The target is a DUF7674 domain-containing protein from Candidatus Methanoperedens nitroreducens.

Target sequence: MIYCEIVNILLGRFPHYLASSEIEHCDFDLPHVVYANFGRYFNRIVSEANNPISNPEIVEICKFLDEMAVSEDKNVVDLLGAGFFEAVISDKKPTVEKSLKTLNALLHEDAKRVLKQVAE

Starting antibody Fv, numbered sequentially along each chain: VH: DVKLVESGGGLVKPGGSLKLSCAASGFTFSYYAMSWVRQTPEKRLEWVAIIFGDGDTKYYSDSVKGRFTISRDNAKNTLYLQMSSLKSEDTAMYYCTRQNIGRRISKGMDYWGQGTSVTVSS VL: DIQMTQSPASLSASVGETVTITCRASGNIENFLAWYQQKQGKSPQLLVYNASKLADGVPSRFSGSGSGTQYSLKINSLQPEDFGSYYCQHQGKFLSTFGGGTKLEIK

Co-folded model of the target and the binder:
């Protein structure tokens, strides 16, 4: 997983995000903007889900975040924290609490470590 | 090395059916959207269909919509094209391509297979 | 739907000459344009992406340019291996459209 391909990989893997309102006017040349809006997309689908931890798309997103967390490309790991997780925690309190609960249930230790660094 | 290898082409009568396969290797298959592109006897390139890495999100050209079905098996690293109600204008070389979506590195179709030939003839 | 108009349909040139192939889009495609080269009996290969960026291993005698609705592929100092067919492609969000192609022949 390499930083220069990370936007393409995201949009190829998650077409529902590609079709969403969160990315509609996004500059795809700015990975941090794309991944920040993906964090807002994640918050929305978690808030709408009755049981987020059994939602297939939410589970697949968390697997993808785990793959980012173990990338040998440090810019990918930085993007996970400063792009995605930063956006997740920058929402309204009830939304953030539900998303953090979901992430803590589904992520492996490497991704949780990145999340803890951003939340502190 | 990225490799895409098509198979399943052949000669078929109008109204018939064929299923094409594309074996992929050398990359994480589920990360990428995949497309079929065909080249007519007149050497025109025509995009046929795309399927995203989720395996469920699909788009078709108007010329094949309702007759062709794109699918993939991410566990087997294989792309498929089920062709039905074939017409003479479907005669072409069919290529499997890896499709890029990202804007900054919008490489289009960066890898192509060798193609498999489909002839629809009475 | 975006339509791509590619010209010329065929072109004859000698080794060492410089040629230009053009592609016009029916609307602004924001540099989401690729060029493909196809040699006789081979599959197409990516040549240029994002309108002006060379794919890996492509000689610097190739260059892409343009913006908005008008795009060009320039080949400086033609070599024998450059003869074949060239296609432009617009990559939409979900759909793709190819130009009609240009056959580049010796002489």
């Amino acid at each position: 997983m390499i930083y220069c391909e990370i936007v393409n990989i995201l949009l190829g893997r998650f077409p529902h995000y590609l079709a969403s309102s969160e990315i509609e006017h996004c500059d795809f040349d700015l990975p941090h903007v794309v991944y920040a809006n993906f964090g807002r997309y994640f918050n929305r689908i978690v808030s709408e889900a009755n049981n987020p931890i059994s939602n297939p798309e939410i589970v697949e997103i968390c697997k993808f975040l785990d793959e980012m967390a173990v990338s040998e490309d440090k810019n990918v790991v930085d993007l996970l924290g400063a792009g995605f997780f930063e956006a997740v925690i920058s929402d309204k309190k009830p939304t953030v609490e539900k998303s953090l609960k979901t992430l803590n249930a589904l992520l492996h230790e490497d991704a949780k470590r990145v999340l803890k660094q951003v939340a502190e | 090395d990225v490799k895409l290898v098509e198979s399943g082409g052949g000669l078929v009568k109008p109204g018939g059916s064929l299923k094409l396969s594309c074996a992929a290797s050398g990359f994480t298959f589920s990360y990428y959207a995949m497309s079929w592109v065909r080249q007519t006897p007149e050497k025109r390139l025509e995009w046929v269909a795309i399927i995203f890495g989720d395996g469920d999100t699909k788009y078709y050209s108007d010329s094949v919509k309702g007759r062709f079905t794109i699918s993939r098996d991410n566990a087997k690293n294989t792309l498929y094209l089920q062709m039905s109600s074939l017409k003479s204008e479907d005669t072409a070389m069919y290529y499997c391509t890896r499709q890029n979506i990202g804007r900054r590195i919008s490489k289009g179709m960066d890898y192509w297979g060798q193609g498999t030939s489909v002839t629809v003839s009475s | 739907d975006i339509q791509m108009t590619q010209s010329p349909a065929s072109l004859s040139a000698s080794v060492g000459e410089t040629v230009t192939i053009t592609c016009r889009a029916s609307g602004n495609i924001e540099n989401f344009l690729a060029w493909y080269q196809q040699k006789q009996g081979k599959s197409p290969q990516l040549l240029v992406y994002n309108a002006s960026k060379l794919a890996d291993g492509v000689p610097s005698r190739f260059s892409g340019s343009g913006s908005g609705t008008q795009y060009s592929l320039k080949i400086n100092s033609l070599q024998p291996e450059d003869f074949g067919s060239y296609y432009c492609q617009h990559q939409g969000k979900f759909l793709s459209t190819f130009g009609g192609g240009t056959k580049l022949e010796i002489k």

All structures and binding outcomes here come from computation, and none has been measured.

## Variant 1: VH 104

With VH arginine 104 changed to lysine, one would expect much weaker binding than from the parent, here the starting design. Arg104, in CDR-H3, rests against the target's Asp29, while the lysine version yields no reliable complex. The charge is preserved, so arginine's reach or broad guanidinium group may matter in this loop.

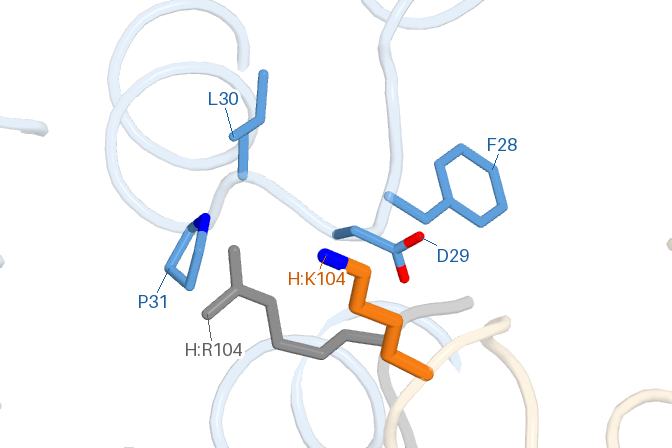
VH arginine 104 to lysine near target Phe28 and Asp29, with the old side chain gray, the new one orange and the target blue. Throughout, dashed lines are the polar contacts of just the one model drawn; the discussion ignores those that don't recur across predictions.

## Variant 2: VH 30 and 54

Changing VH serine 30 to glutamine and aspartate 54 to threonine gives a far weaker predicted binder. In the parent, Ser30 (CDR-H1) grazes the target's Arg13, and Asp54 (CDR-H2) lies against its Pro15. The variant cannot be placed with confidence, and either change could be responsible.

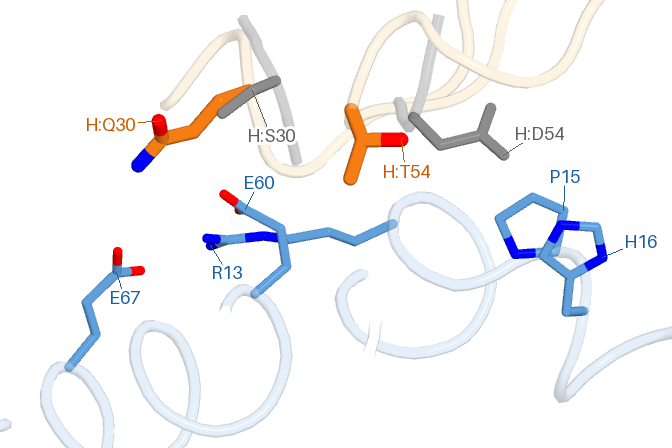
VH serine 30 to glutamine and aspartate 54 to threonine, with target Arg13, Pro15 and Glu67.

## Variant 3: VH 57 and 104

For VH threonine 57 to aspartate plus arginine 104 to asparagine, estimated affinity is far below the parent's. Thr57 originally contacts the target's Pro15, and Arg104 its Asp29, but no dependable binding mode survives. Adding negative charge and removing positive charge plausibly suits this acidic target poorly.

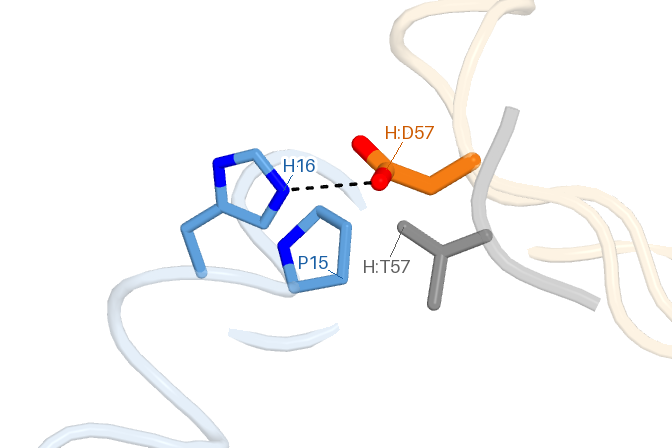
VH threonine 57 to aspartate, beside target Pro15 and His16.

## Variant 4: VH 105

One would expect VH isoleucine 105 to valine to bind about as tightly as the parent. Ile105 has no consistent partner, whereas the smaller valine touches the target's Asp29. A nonpolar group probably gains little beside a carboxylate, and the parent stays.

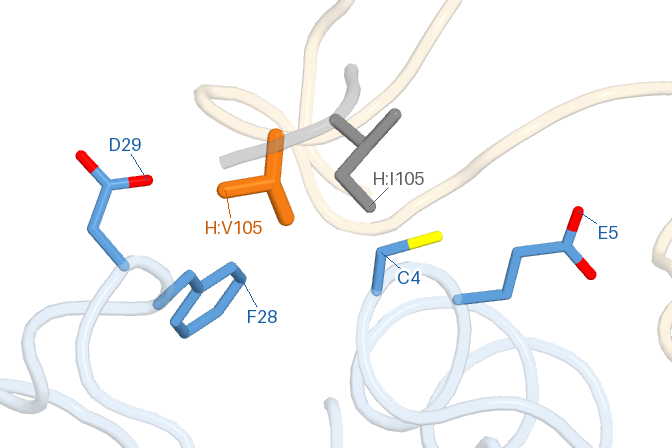
VH isoleucine 105 to valine, near target Phe28 and Asp29.

## Variant 5: VH 31

VH tyrosine 31 to serine makes a much weaker binder in the model. The tyrosine sits against the target's Met1, Ile9 and Glu67 and hydrogen bonds to that glutamate. With serine, no convincing complex forms. It keeps a hydroxyl but lacks the ring's surface and reach, suggesting that Tyr31 is an anchor.

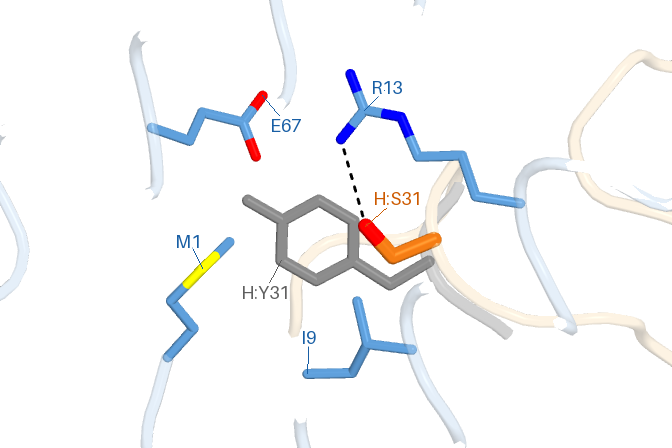
VH tyrosine 31 to serine, among target Met1, Ile9, Arg13 and Glu67.

## Variant 6: VH 54 and 99

Affinity with VH aspartate 54 to phenylalanine and glutamine 99 to tyrosine is estimated to be much lower than the parent's. Asp54 starts against the target's Pro15, and Gln99 just brushes its Asn8. Two bulky rings might distort the loops, but the new complex is too uncertain to tell.

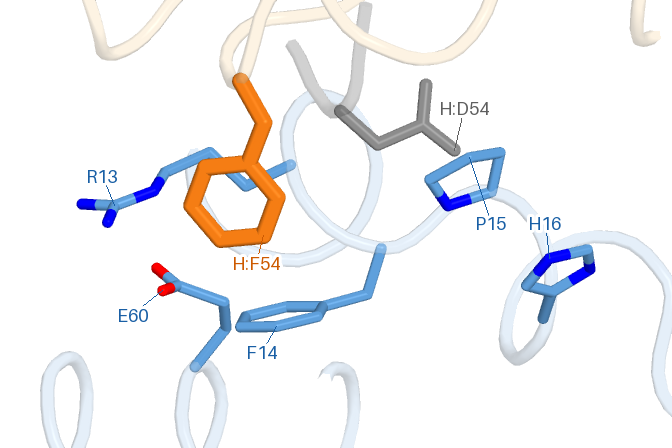
VH aspartate 54 to phenylalanine, near target Arg13, Pro15 and His16.

## Variant 7: VH 31 and 54

Combine VH tyrosine 31 to serine with aspartate 54 to phenylalanine, and one would expect far weaker binding. The parent's contacts with target Met1, Ile9, Glu67 and Pro15 give way to an unresolved interface. Ser31 does this alone, so all we learn about Phe54 is that it offers no rescue.

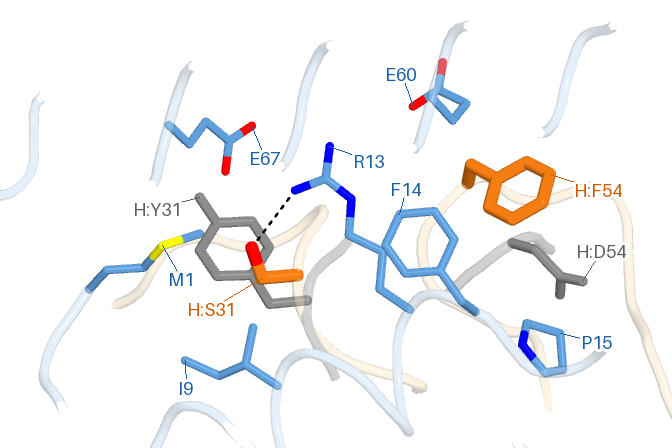
VH tyrosine 31 to serine and aspartate 54 to phenylalanine, with target Ile9, Pro15 and Glu67.

## Variant 8: VH 102 and 105

VH glycine 102 to arginine with isoleucine 105 to valine is a far weaker predicted binder. Gly102 skims the target's Asn8 in the parent, and the variant finds no trustworthy fit. Since Val105 is neutral alone, arginine is the likelier cause, perhaps because the loop needs glycine's small size or flexibility.

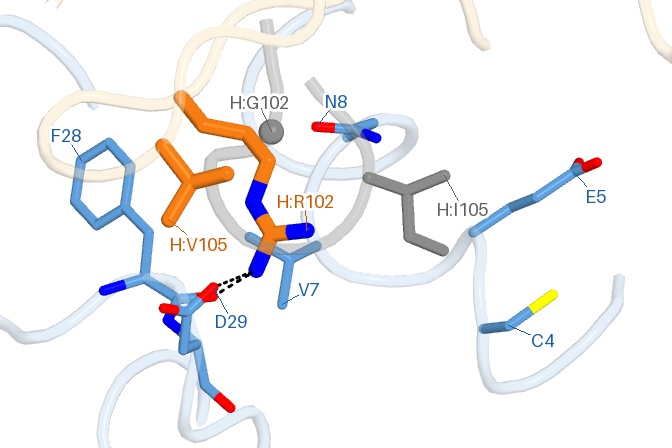
VH glycine 102 to arginine and isoleucine 105 to valine, near target Val7, Asn8 and Phe28.

## Variant 9: VH 103

For VH arginine 103 to proline, estimated affinity is far higher than the parent's. Both residues lie against the target's Phe28, and VH Tyr32 gains contact with target Ile9. That small difference hardly explains the gain, though a nonpolar ring may suit this spot and stiffen CDR-H3. This becomes the parent.

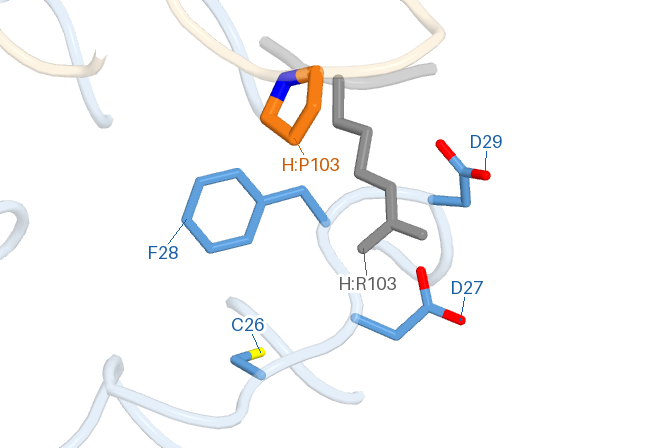
VH arginine 103 to proline, beside target Cys26, Phe28 and Asp29.

## Variant 10: VH 30 and 104

One would expect VH serine 30 to arginine plus arginine 104 to lysine to bind more tightly than the parent. Where Ser30 only grazes the target's Arg13, Arg30 forms a salt bridge to its Glu67. Lys104 gives up the current parent's salt bridge with target Asp29 and only skims Cys26, Asp27 and Asp29.

The new ion pair is a plausible benefit, but Arg30 is never tested alone. Lys104 was costly in variant 1, so its effect appears to depend on context. Both changes carry forward.

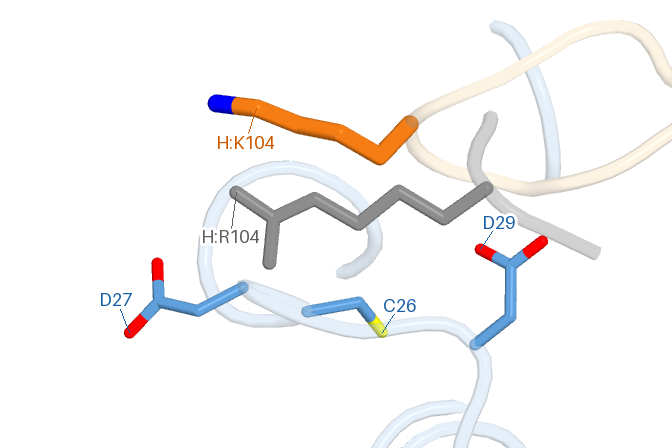
VH arginine 104 to lysine near target Cys26, Asp27 and Asp29, with the old binder overlaid on the new pose.

## Variant 11: VH 52 and 103

VH phenylalanine 52 to tryptophan with proline 103 to lysine is modelled as a much weaker binder. Trp52 keeps phenylalanine's contacts with target Gly12, Pro15 and Leu18. In this parent, Pro103 nestles among target Leu11, Ile23, Cys26, Asp29 and Val34, while lysine merely brushes Phe28 and Asp29. VH Ile105 picks up target Val7, and VL Phe94 loses target Leu18. Vacating that mostly hydrophobic pocket seems the likeliest cost, although tryptophan may contribute.

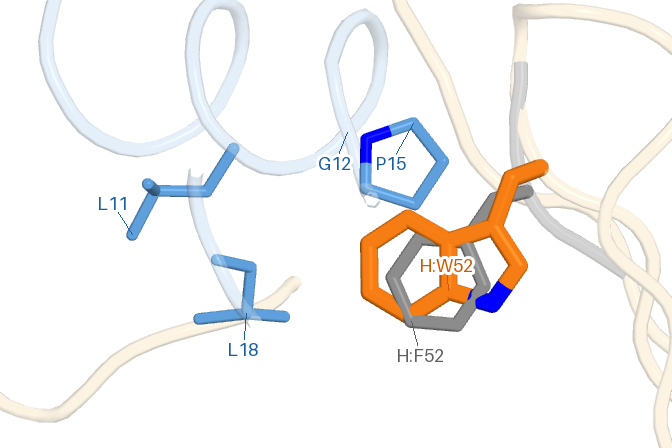
VH phenylalanine 52 to tryptophan, against target Gly12, Pro15 and Leu18.

## Variant 12: VH 99 and VL 95

With VH glutamine 99 to proline and VL leucine 95 to phenylalanine, estimated affinity exceeds the parent's. VH 99 only grazes the target's Asn8 either way, and VL 95 makes no lasting target contact.

The differences lie elsewhere. VH Arg98 and VL Lys93 gain salt bridges to target Glu5 and Glu24 respectively, and VH Tyr32 meets target Asn8. VH Asn100 loses its hydrogen bond to Asn8, and VH Pro103 leaves target Asp29. Either change might act by reshaping the loops, and both are kept.

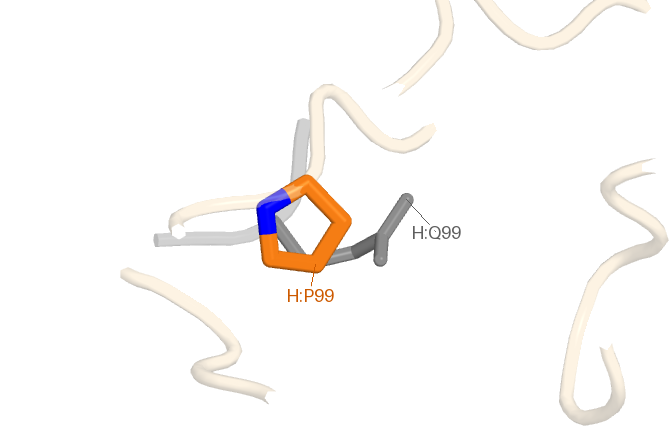
VH glutamine 99 to proline, with no target residue close enough to draw.

## Variant 13: VL 93

One would expect VL lysine 93 to tryptophan to bind much more weakly than the parent. This CDR-L3 lysine lies along the target's Leu18 and pairs with its Glu24. Tryptophan keeps Leu18 and adds Phe28 but cannot form the salt bridge. Several VH contacts shift too, with Arg98 losing target Glu5. Both lost charge and added bulk may hurt.

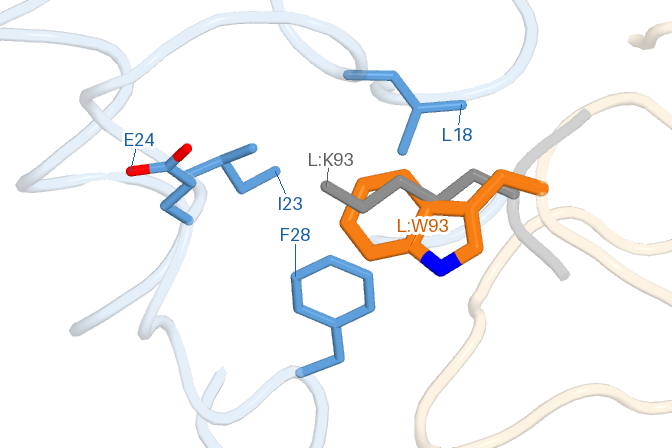
VL lysine 93 to tryptophan, among target Leu18, Glu24 and Phe28.

## Variant 14: VH 32

VH tyrosine 32 to asparagine is predicted to be roughly equivalent to the parent. Tyrosine hydrogen bonds to the target's Glu5 and covers its Asn8 and Ile9, while asparagine just hydrogen bonds to Asn8. The bridge from VH Arg98 to Glu5 goes, but VH Tyr31 and Pro103 gain contact with target Glu67 and Asp29 respectively. These trades seem to balance, and Tyr32 stays.

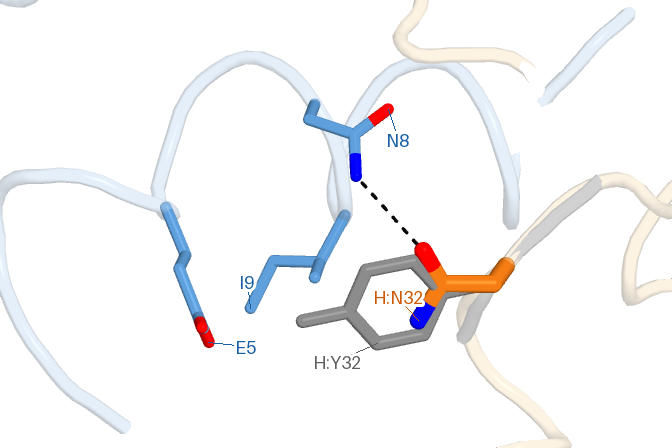
VH tyrosine 32 to asparagine, near target Glu5, Asn8 and Ile9.

## Variant 15: VH 103

For VH proline 103 to isoleucine, estimated affinity is close to the parent's. Isoleucine fills the same pocket of target Leu11, Ile23, Cys26 and Val34, suggesting that nonpolar packing matters more than proline's rigidity. Backbone hydrogen bonds to target Asp29 from VH Ile103 and Lys104 may offset the lost salt bridges of VH Arg98 and VL Lys93. Proline is retained.

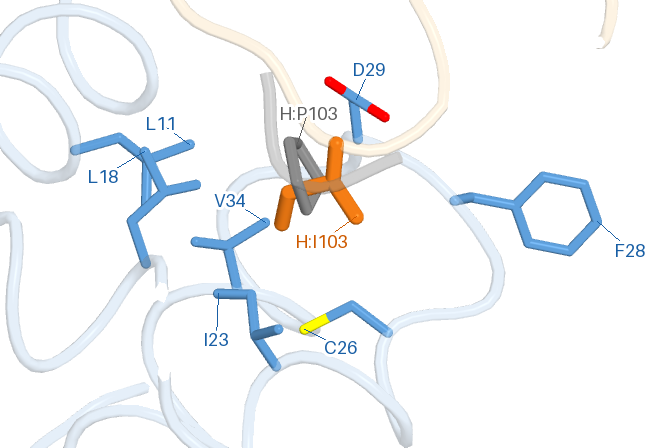
VH proline 103 to isoleucine, among target Leu11, Ile23, Cys26 and Val34.

## Variant 16: VH 103 and VL 93

One would expect VH proline 103 to lysine with VL lysine 93 to isoleucine to bind far more weakly than the parent. Lys103 abandons the pocket for the target's Phe28, and Ile93 keeps target Leu18 but loses Glu24. VH Tyr32, VH Arg98 and VL Phe94 also shed contacts. The two effects cannot be separated, though both echo earlier losses at these positions.

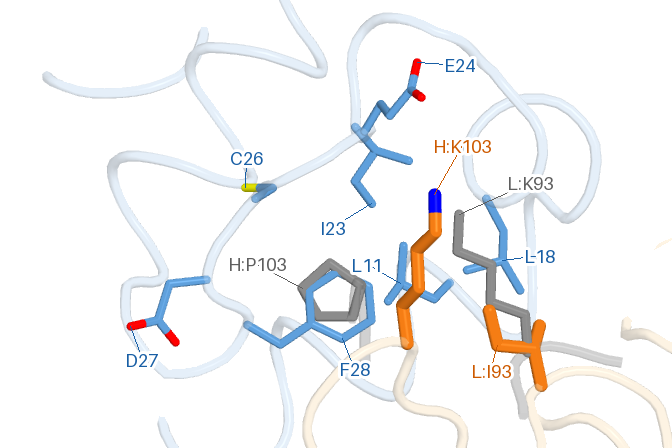
VH proline 103 to lysine and VL lysine 93 to isoleucine, with target Leu18, Ile23, Glu24 and Phe28.

## What the predictions favor

The best design is variant 12, predicted to bind far better than the start through a confidently modelled interface. It carries VH Arg30, Pro99, Pro103 and Lys104, plus VL Phe95.

Final sequence: VH: DVKLVESGGGLVKPGGSLKLSCAASGFTFRYYAMSWVRQTPEKRLEWVAIIFGDGDTKYYSDSVKGRFTISRDNAKNTLYLQMSSLKSEDTAMYYCTRPNIGPKISKGMDYWGQGTSVTVSS VL: DIQMTQSPASLSASVGETVTITCRASGNIENFLAWYQQKQGKSPQLLVYNASKLADGVPSRFSGSGSGTQYSLKINSLQPEDFGSYYCQHQGKFFSTFGGGTKLEIK

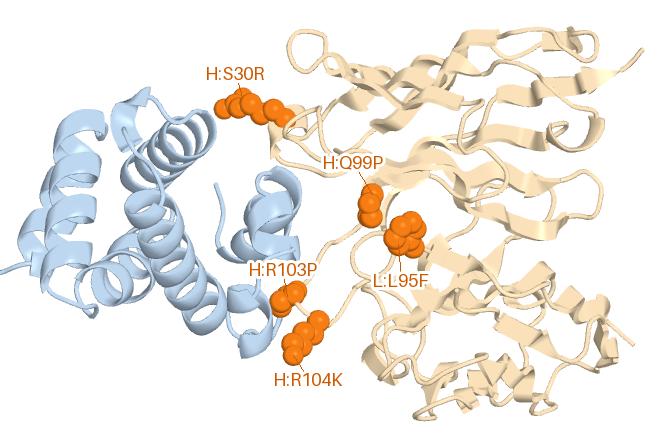
The final complex, with the target pale blue, the binder pale orange and the changed side chains as orange spheres.

The predictions favor a hydrophobic core flanked by positive charges. VH 103 wants a compact nonpolar residue, proline or isoleucine, for the target's Leu11, Ile23, Cys26 and Val34. VH 31 wants tyrosine, spanning target Met1, Ile9, Arg13 and Phe64 and hydrogen bonding to Glu67. VH Phe52, VH Ile101 and VL Phe94 share the target's Leu18, though none is tested alone.

Around this core, VH Arg30 pairs with target Glu67, and VL Lys93 and VH Lys104 both end up paired with target Glu24. The bridge from VH Arg98 to target Glu5 looks dispensable, and VH 32 and 105 tolerate the smaller residues tried.

Avoid long, charged side chains at VH 103, serine at VH 31, tryptophan at VL 93 and probably bulk at VH 102. Be cautious with VH Asp54 and Thr57, which are changed only in unfavorable pairs, and recheck even conservative swaps at VH 104 whenever the rest of the binder changes.